# Design review: a minibinder for the vanillate O-demethylase Rieske domain

A lone tryptophan near the end of the target chain marked this site, and the starting minibinder gathered several nonpolar side chains around it. The target was the Rieske domain of the vanillate O-demethylase oxygenase subunit from Pseudomonas sp.

Target: MICNERMVIYRGAGQRVAALEDFCPHRGAPLSLGSIQDGKLVCGYHGLVMDCDGRTASMPAQRVQAFPCIRAFPAQERHGFIWV

Starting binder: GLSIHRIKDGEPKSVERSSGIVVVPPDRPIGASEVSIERLSSNTVRIRLKTRNSRIEQIFRIINNRPELVERREQ

Here is the predicted structure of the unmutated complex.
């Protein structure tokens, strides 16, 4: 049985909407508890920086290639609403 | 179910993924006191907005993976 999964929605670079799994690939912390810096989502636990494609853009003191991608969901803003 | 969420600059927001469509009002102030969503079919959604003086009904159809406004009525 698949439990409800959560996603994090935010406005990134260029004010574009992005939607990702609400899960940091480092230790599983919810990305929604982090912050947005320079248009990228930053995990609040150890500072992993996630891009809008679900790939790790940087991580303090570790190589980004050590982290698997997380799922990115199609998202668009049209007619004054966000559609996911 | 469908859900409506508001997103602000600088604020990531956690939402339930199992509901399918997530519809969020724009960030700027809107005079609407109520916003509701109803799925009419697999590809059609009705959004109702209530403002102080009017009610706005919009029907959207998903065409080529994009929502297109196909009907708007204001009372």
């Amino acid at each position: 049985m698949i439990c409800n999964e959560r996603m994090v929605i935010y406005r990134g670079a260029g004010q574009r909407v992005a939607a990702l799994e609400d899960f940091c690939p480092h230790r599983g912390a919810p990305l929604s508890l982090g912050s947005i810096q320079d248009g990228k989502l930053v995990c609040g636990y150890h500072g992993l920086v996630m891009d809008c494609d679900g790939r790790t853009a940087s991580m303090p003191a570790q190589r980004v290639q050590a982290f698997p991608c997380i799922r990115a969901f199609p998202a668009q803003e049209r007619h004054g609403f966000i559609w996911v | 179910g469908l859900s409506i969420h508001r997103i602000k600059d600088g604020e990531p927001k956690s939402v339930e993924r199992s509901s399918g469509i997530v519809v969020v009002p724009p960030d700027r102030p809107i005079g609407a006191s109520e916003v509701s969503i109803e799925r009419l079919s697999s590809n059609t959604v009705r959004i109702r907005l209530k403002t102080r003086n009017s009610r706005i009904e919009q029907i959207f159809r998903i065409i080529n993976n994009r929502p297109e406004l196909v009907e708007r009525r204001e009372q």

All structures and outcomes were computed, and none was measured experimentally. Each trial modified the incumbent, the best design up to that point. Residues belong to the binder unless identified as the target's.

## The first strand and nearby loops

Trial 1 made Ile7Leu/Gly10Asp. Ile7 had rested on target Ile9, and Gly10 had grazed target Ile36. With these changes, the binder was predicted to bind far more tightly and became the incumbent. Leu7 reached target Ile9, Tyr10 and Ile82, while Asp10 stayed peripheral. Leucine plausibly fitted this hydrophobic patch better, though neither change was tested alone.

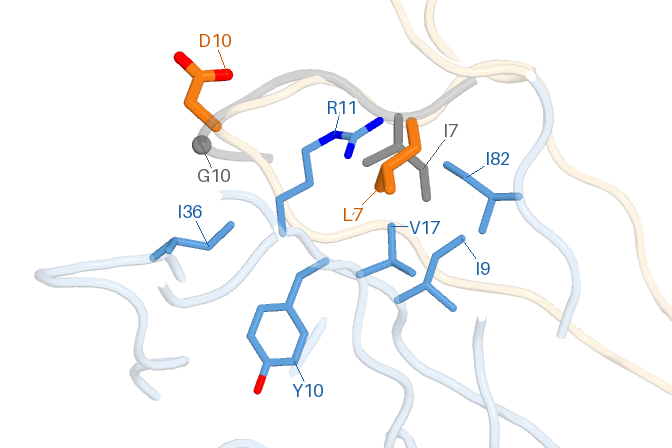
Ile7Leu/Gly10Asp, with old side chains gray, new ones orange and target residues, including Ile9, Tyr10, Ile36 and Ile82, blue. In every panel, a dashed line is a polar contact in that particular model; the text counts only contacts that most of the models share.

Trial 2 made Lys13Leu/Pro26Gly/Asn53Arg. Lys13 had lain against target Ile9 and Pro26 against target Gly80 and Phe81; Asn53 had no lasting partner. Computed scoring placed it slightly below the incumbent. Leu13 kept only its backbone bond to target Ile9, and Gly26 traded packing for a backbone bond to target Gly80, perhaps a poor exchange.

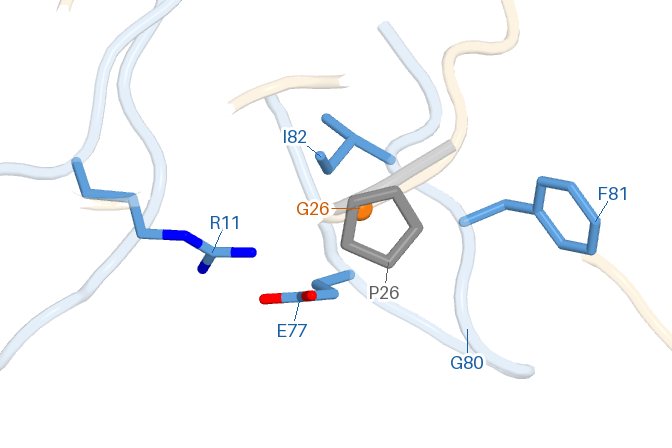
Pro26Gly near target Gly80, Phe81 and Ile82.

Trial 3 made Glu16Gln/Ser18Leu/Phe60Met. Glu16 had touched target Asn4 and Arg6, Ser18 had brushed target Cys3 and Asn4, and Phe60 had met target His79 and Trp83. The prediction was a large setback. Gln16 and Met60 kept those partners, and Leu18 leaned on target Asn4. Losing a negative charge beside arginine, or a ring beside tryptophan, may have mattered.

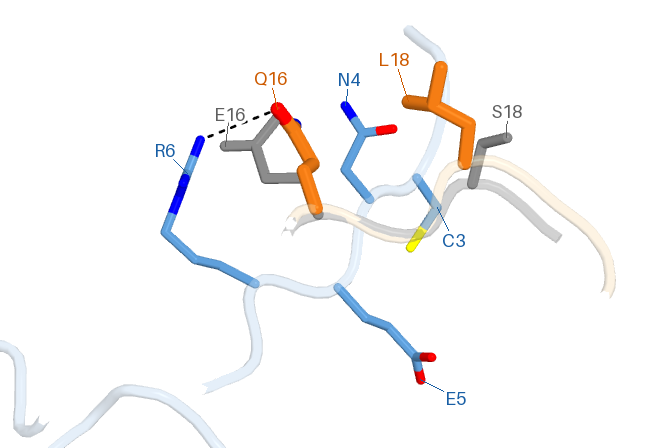
Glu16Gln/Ser18Leu near target Cys3, Asn4, Glu5 and Arg6.

Trial 4 made Leu7Trp/Ser14Leu/Ile21Tyr. Leu7 had covered its hydrophobic patch, Ser14 had hydrogen-bonded to target Asp22, and Ile21 had touched target Trp83. With these changes, modelled binding was weaker. Trp7 kept the same partners, Tyr21 added target Val84, and Leu14 lay against target Arg6 and Asp22, charged surroundings that probably suited leucine poorly.

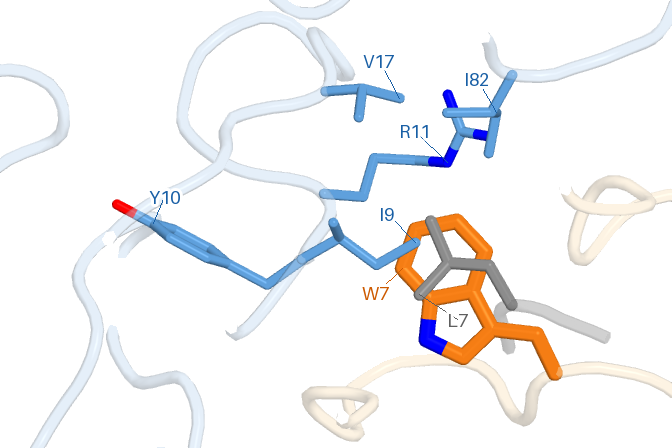
Leu7Trp near target Ile9, Tyr10 and Ile82.

Trial 5 made Pro12Met/Pro26Asn. Pro12 had nestled among target Ser32, Gly34, Ile36 and Leu41, and Pro26 against target Gly80 and Phe81. The calculation put it far below the incumbent. Met12 reached further, and Asn26 hydrogen-bonded to target Arg11, Glu77 and Gly80. The added contacts may not have repaid the loss of proline's rigidity.

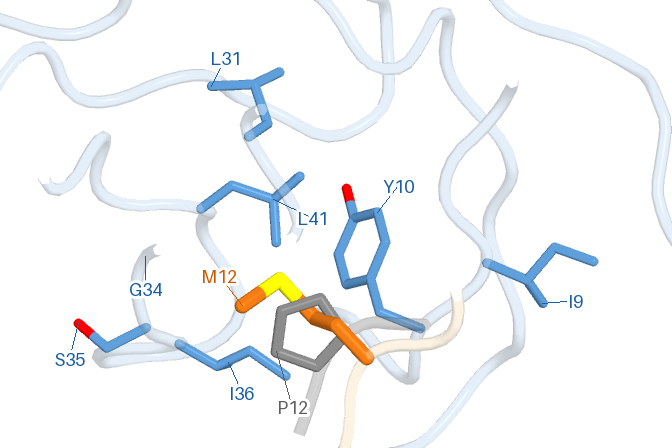
Pro12Met near target Tyr10, Gly34, Ile36 and Leu41.

Trial 6 made Ser14Arg/Pro26Gly, replacing the serine bonded to target Asp22 and the proline on target Gly80 and Phe81. This was a predicted setback. Arg14 formed a salt bridge with target Asp22, though close to the target's like-charged Arg6. Gly26 again gave up packing, a possible cost shared with trial 2.

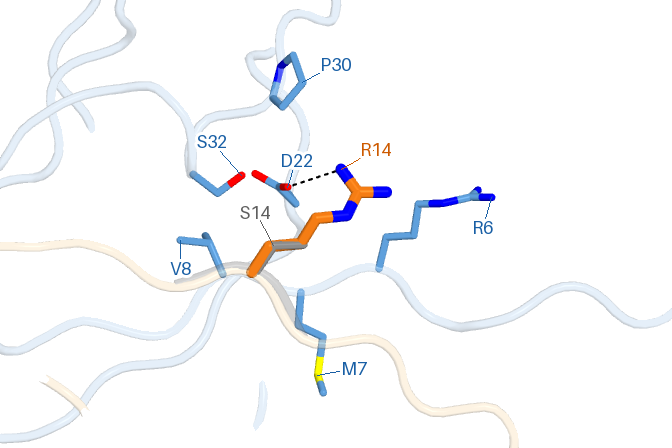
Ser14Arg near target Arg6, Asp22 and Ser32.

Trial 7 made Asp10His/Arg17Val/Leu49Tyr. Arg17 had salt-bridged target Glu5 and bonded to the backbone of target Val84; Asp10 and Leu49 had skimmed target Ile36 and Phe81, respectively. With these changes, the binder was expected to bind far less tightly. His10 stayed marginal and Tyr49 settled on target Phe81. Val17 preserved strand pairing but lost both polar side-chain links, a likely penalty.

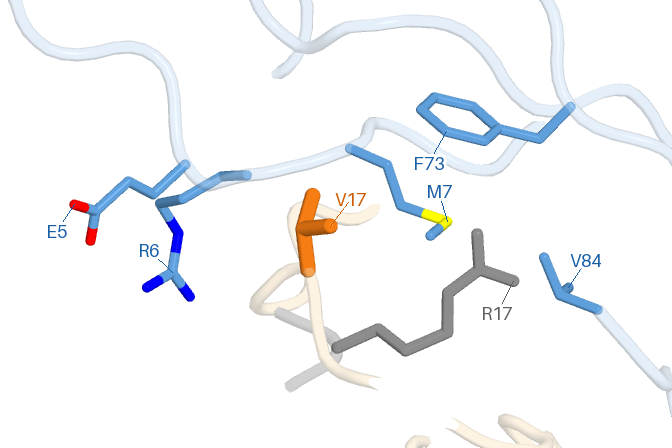
Arg17Val near target Glu5, Met7 and Val84.

Trial 8 made Lys13Leu/Ser14Arg/Pro29Glu. Lys13 had contacted target Ile9 and Ser14 target Asp22, while Pro29 had no regular partner. Computed scoring placed it slightly above the incumbent, which it replaced. Leu13 kept its backbone bond and Glu29 stayed free. Arg14 salt-bridged target Asp22, as Glu16 now did target Arg6, and these pairings may have helped. Lys13Leu and Ser14Arg had each lost earlier alongside Pro26Gly, casting suspicion on that glycine.

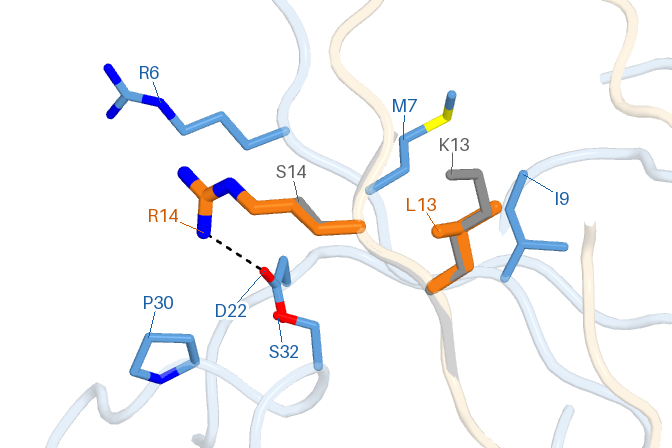
Lys13Leu/Ser14Arg near target Arg6, Ile9 and Asp22.

## The outer loops

Trial 9 made Lys8Leu/Thr51Ile/Asn65Gly. Only Asn65 had engaged the target steadily, through a backbone hydrogen bond with its Gln76. The predicted effect was neutral, and the incumbent stayed. Gly65 retained that bond, which apparently needed no side chain, and neither Leu8 nor Ile51 found a partner.

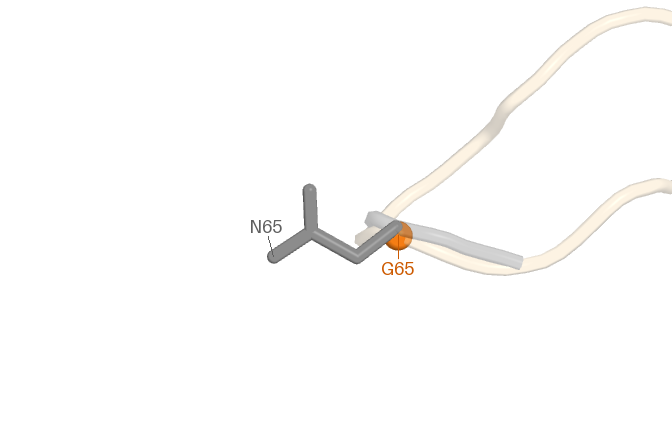
Asn65Gly, with no target residue near enough to draw.

Trial 10 made Leu2Pro/Lys8Leu/Asn65Gly. Again, only Asn65 had a consistent partner, target Gln76. With these changes, the binder was predicted to bind slightly more tightly and became the incumbent. Gly65 kept its bond, Pro2 and Leu8 stayed unengaged, and Arg17 gained packing against target Val84. Contacts at the changed positions did not explain the gain.

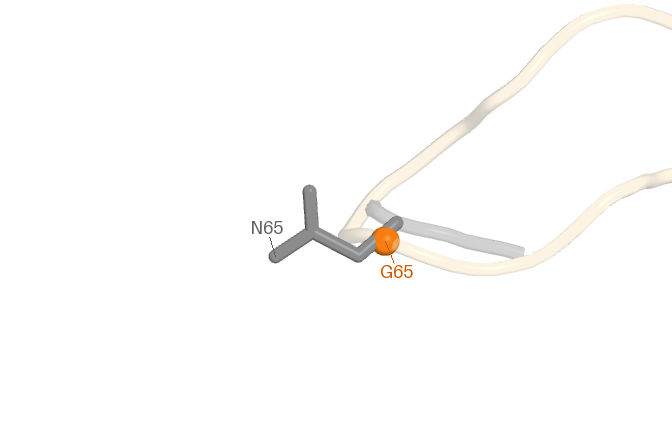
Asn65Gly in its binder loop.

Trial 11 made Ile4Pro/Arg28Glu. Ile4 had lacked stable contacts, and Arg28 had sat near the target's positive Arg11. The calculation ranked it far below the incumbent. Glu28 formed no salt bridge, and Leu7 left its patch as Leu8 moved onto target Ile9 and Ile82. Proline may have redirected that loop.

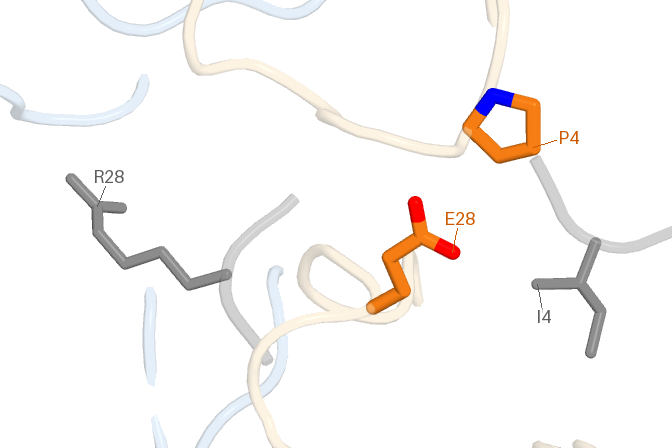
Ile4Pro/Arg28Glu, with the old binder laid onto the new pose.

## The paired strands

Trial 12 made Glu16Ser/Val22Phe/Arg28Ser. Glu16 had bonded to target Asn4 and Arg6, Val22 had paired with target Val84, and Arg28 had neighboured target Arg11. The modelled result was a large setback. Both serines were largely disengaged, and Phe22 touched target Trp83 but lost the backbone pairing. Both strands were probably less well anchored.

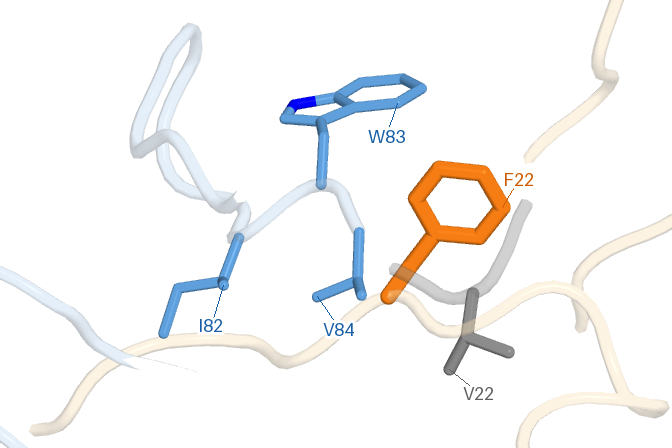
Val22Phe near target Ile82, Trp83 and Val84.

Trial 13 made Arg14Ser/Val22Ile/Val24Ala. Arg14 had salt-bridged target Asp22, and the valines had paired with target Val84 and Ile82. With these changes, predicted binding was far weaker. Both pairings survived, and Ser14 hydrogen-bonded to target Arg6 and Asp22. The lost salt bridge or alanine's lower strand preference may have contributed, but the contacts hardly explained so large a drop.

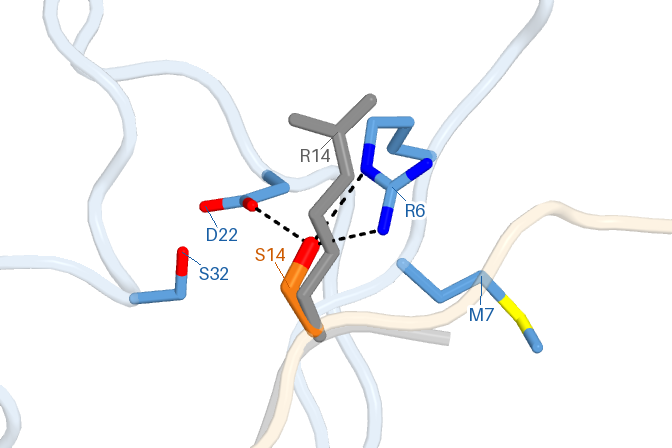
Arg14Ser near target Arg6 and Asp22.

Trial 14 made Asp9Gly/Val24Gly/Gly65Asn. Asp9 had salt-bridged target Arg11, while Val24 and Gly65 had made backbone bonds with target Ile82 and Gln76. Computed scoring put it far below the incumbent. Asn65 kept its bond, but the other two links disappeared and Leu7 left its patch. The new glycines probably loosened both loop and strand.

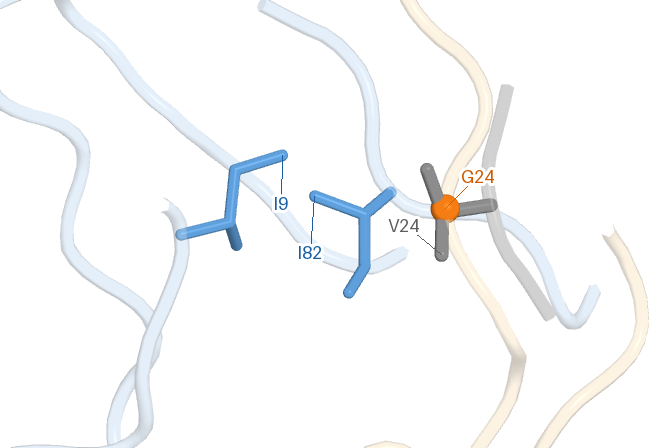
Val24Gly near target Ile9 and Ile82.

## The hydrophobic patches

Trial 15 made Leu7Pro/Pro67Asp. Leu7 had covered target Ile9, Tyr10 and Ile82, and Pro67 target Arg78, His79 and Trp83. The prediction amounted to a large setback. Pro7 disengaged and Leu8 took its place, while Asp67 salt-bridged target Arg78. The shifted loop, or a charge against the tryptophan, may have outweighed that bridge.

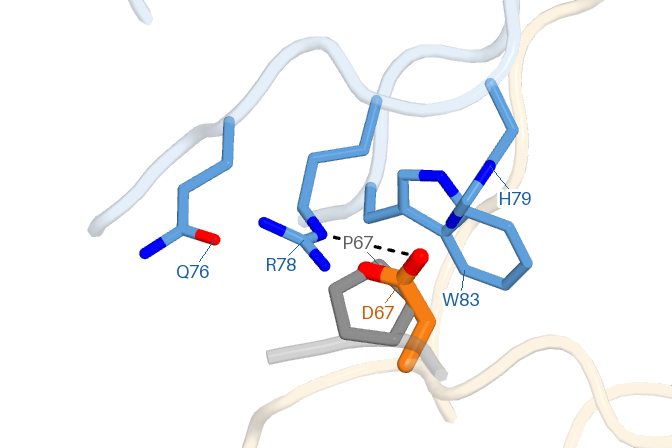
Pro67Asp near target Arg78, His79 and Trp83.

Trial 16 made Pro12Ser/Ile21Phe. Pro12 had rested on target Ser32, Ile36 and Leu41, and Ile21 on target Trp83 and Val84. With these changes, the binder was expected to bind far less tightly. It repositioned on the target, leaving Ser12 detached and Phe21 against target Met7 and Val84. As in trial 5, proline may have been needed to shape the loop.

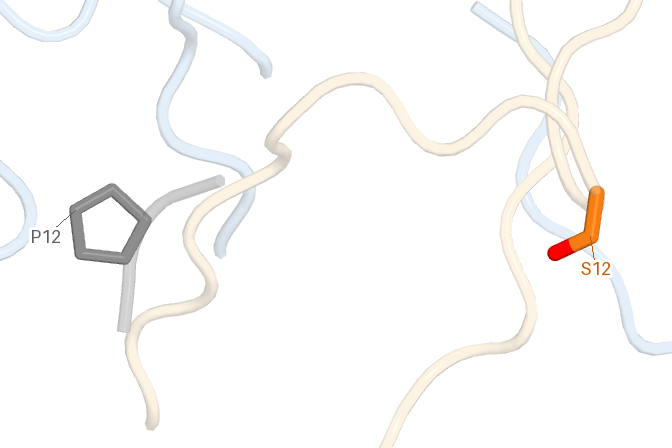
Pro12Ser, with the old binder laid onto the new pose.

Trial 17 made Leu7Phe/Arg28Val. Leu7 had occupied its usual patch, and Arg28 had lain near target Arg11. The calculation placed it below the incumbent. Phe7 added target Arg11 and Val17, Val28 had no partner, and Arg17 lost its side-chain bonds to target Glu5 and Val84. The larger ring may have disturbed the first strand's fit.

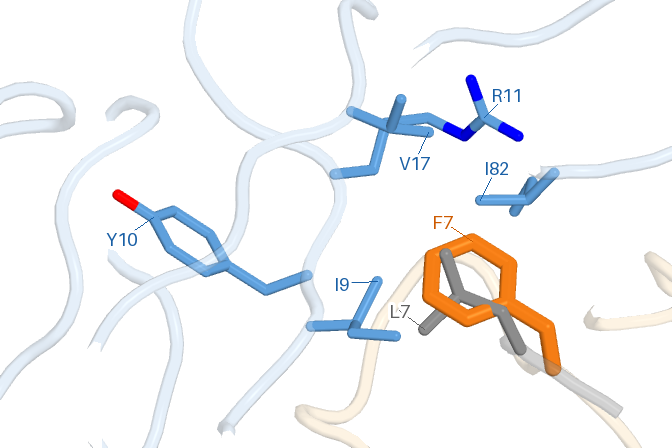
Leu7Phe near target Ile9, Tyr10, Arg11, Val17 and Ile82.

## The whole interface

The best design came from trial 10 and carried Leu2Pro/Ile7Leu/Lys8Leu/Gly10Asp/Lys13Leu/Ser14Arg/Pro29Glu/Asn65Gly. It ranked far above the start, with a confidently predicted interface.

Final binder: GPSIHRLLDDEPLRVERSSGIVVVPPDREIGASEVSIERLSSNTVRIRLKTRNSRIEQIFRIINGRPELVERREQ

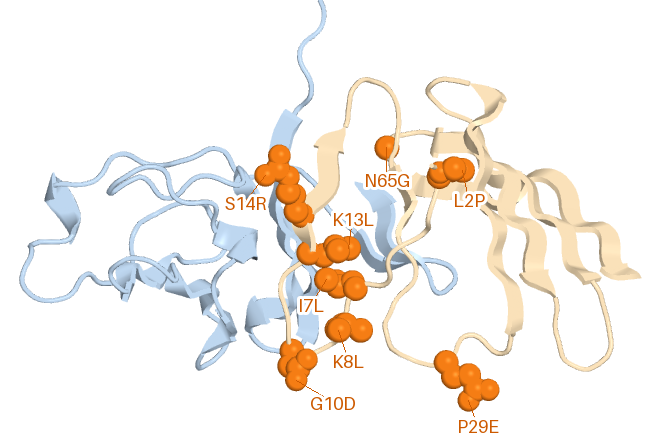
The final complex, with the target pale blue, the binder pale orange and side chains that differ from the start as orange spheres.

The predictions favored backbone pairing along two target strands: binder positions 13, 15 and 17 with target Ile9, Met7 and Glu5, and valines 22 and 24 with target Val84 and Ile82. Nonpolar Val23, Ile47, Phe60, Ile62 and Pro67 surrounded target Trp83, with the first two also covering target Phe81. Leucine was preferred at 7, and proline at 12 and 26. The favored charges were complementary, with Asp9, Arg14, Glu16 and Arg17 facing target Arg11, Asp22, Arg6 and Glu5, respectively.

The predictions disfavored designs with aromatics at 7, 21 or 22, smaller residues at 24, no charge at 16 or 17, or aspartate at 67. Every replacement of Arg28 also accompanied a loss, despite its like-charged neighbour. Because changes always came in groups, these preferences remained inferences, and extra contacts alone were a poor guide to predicted binding.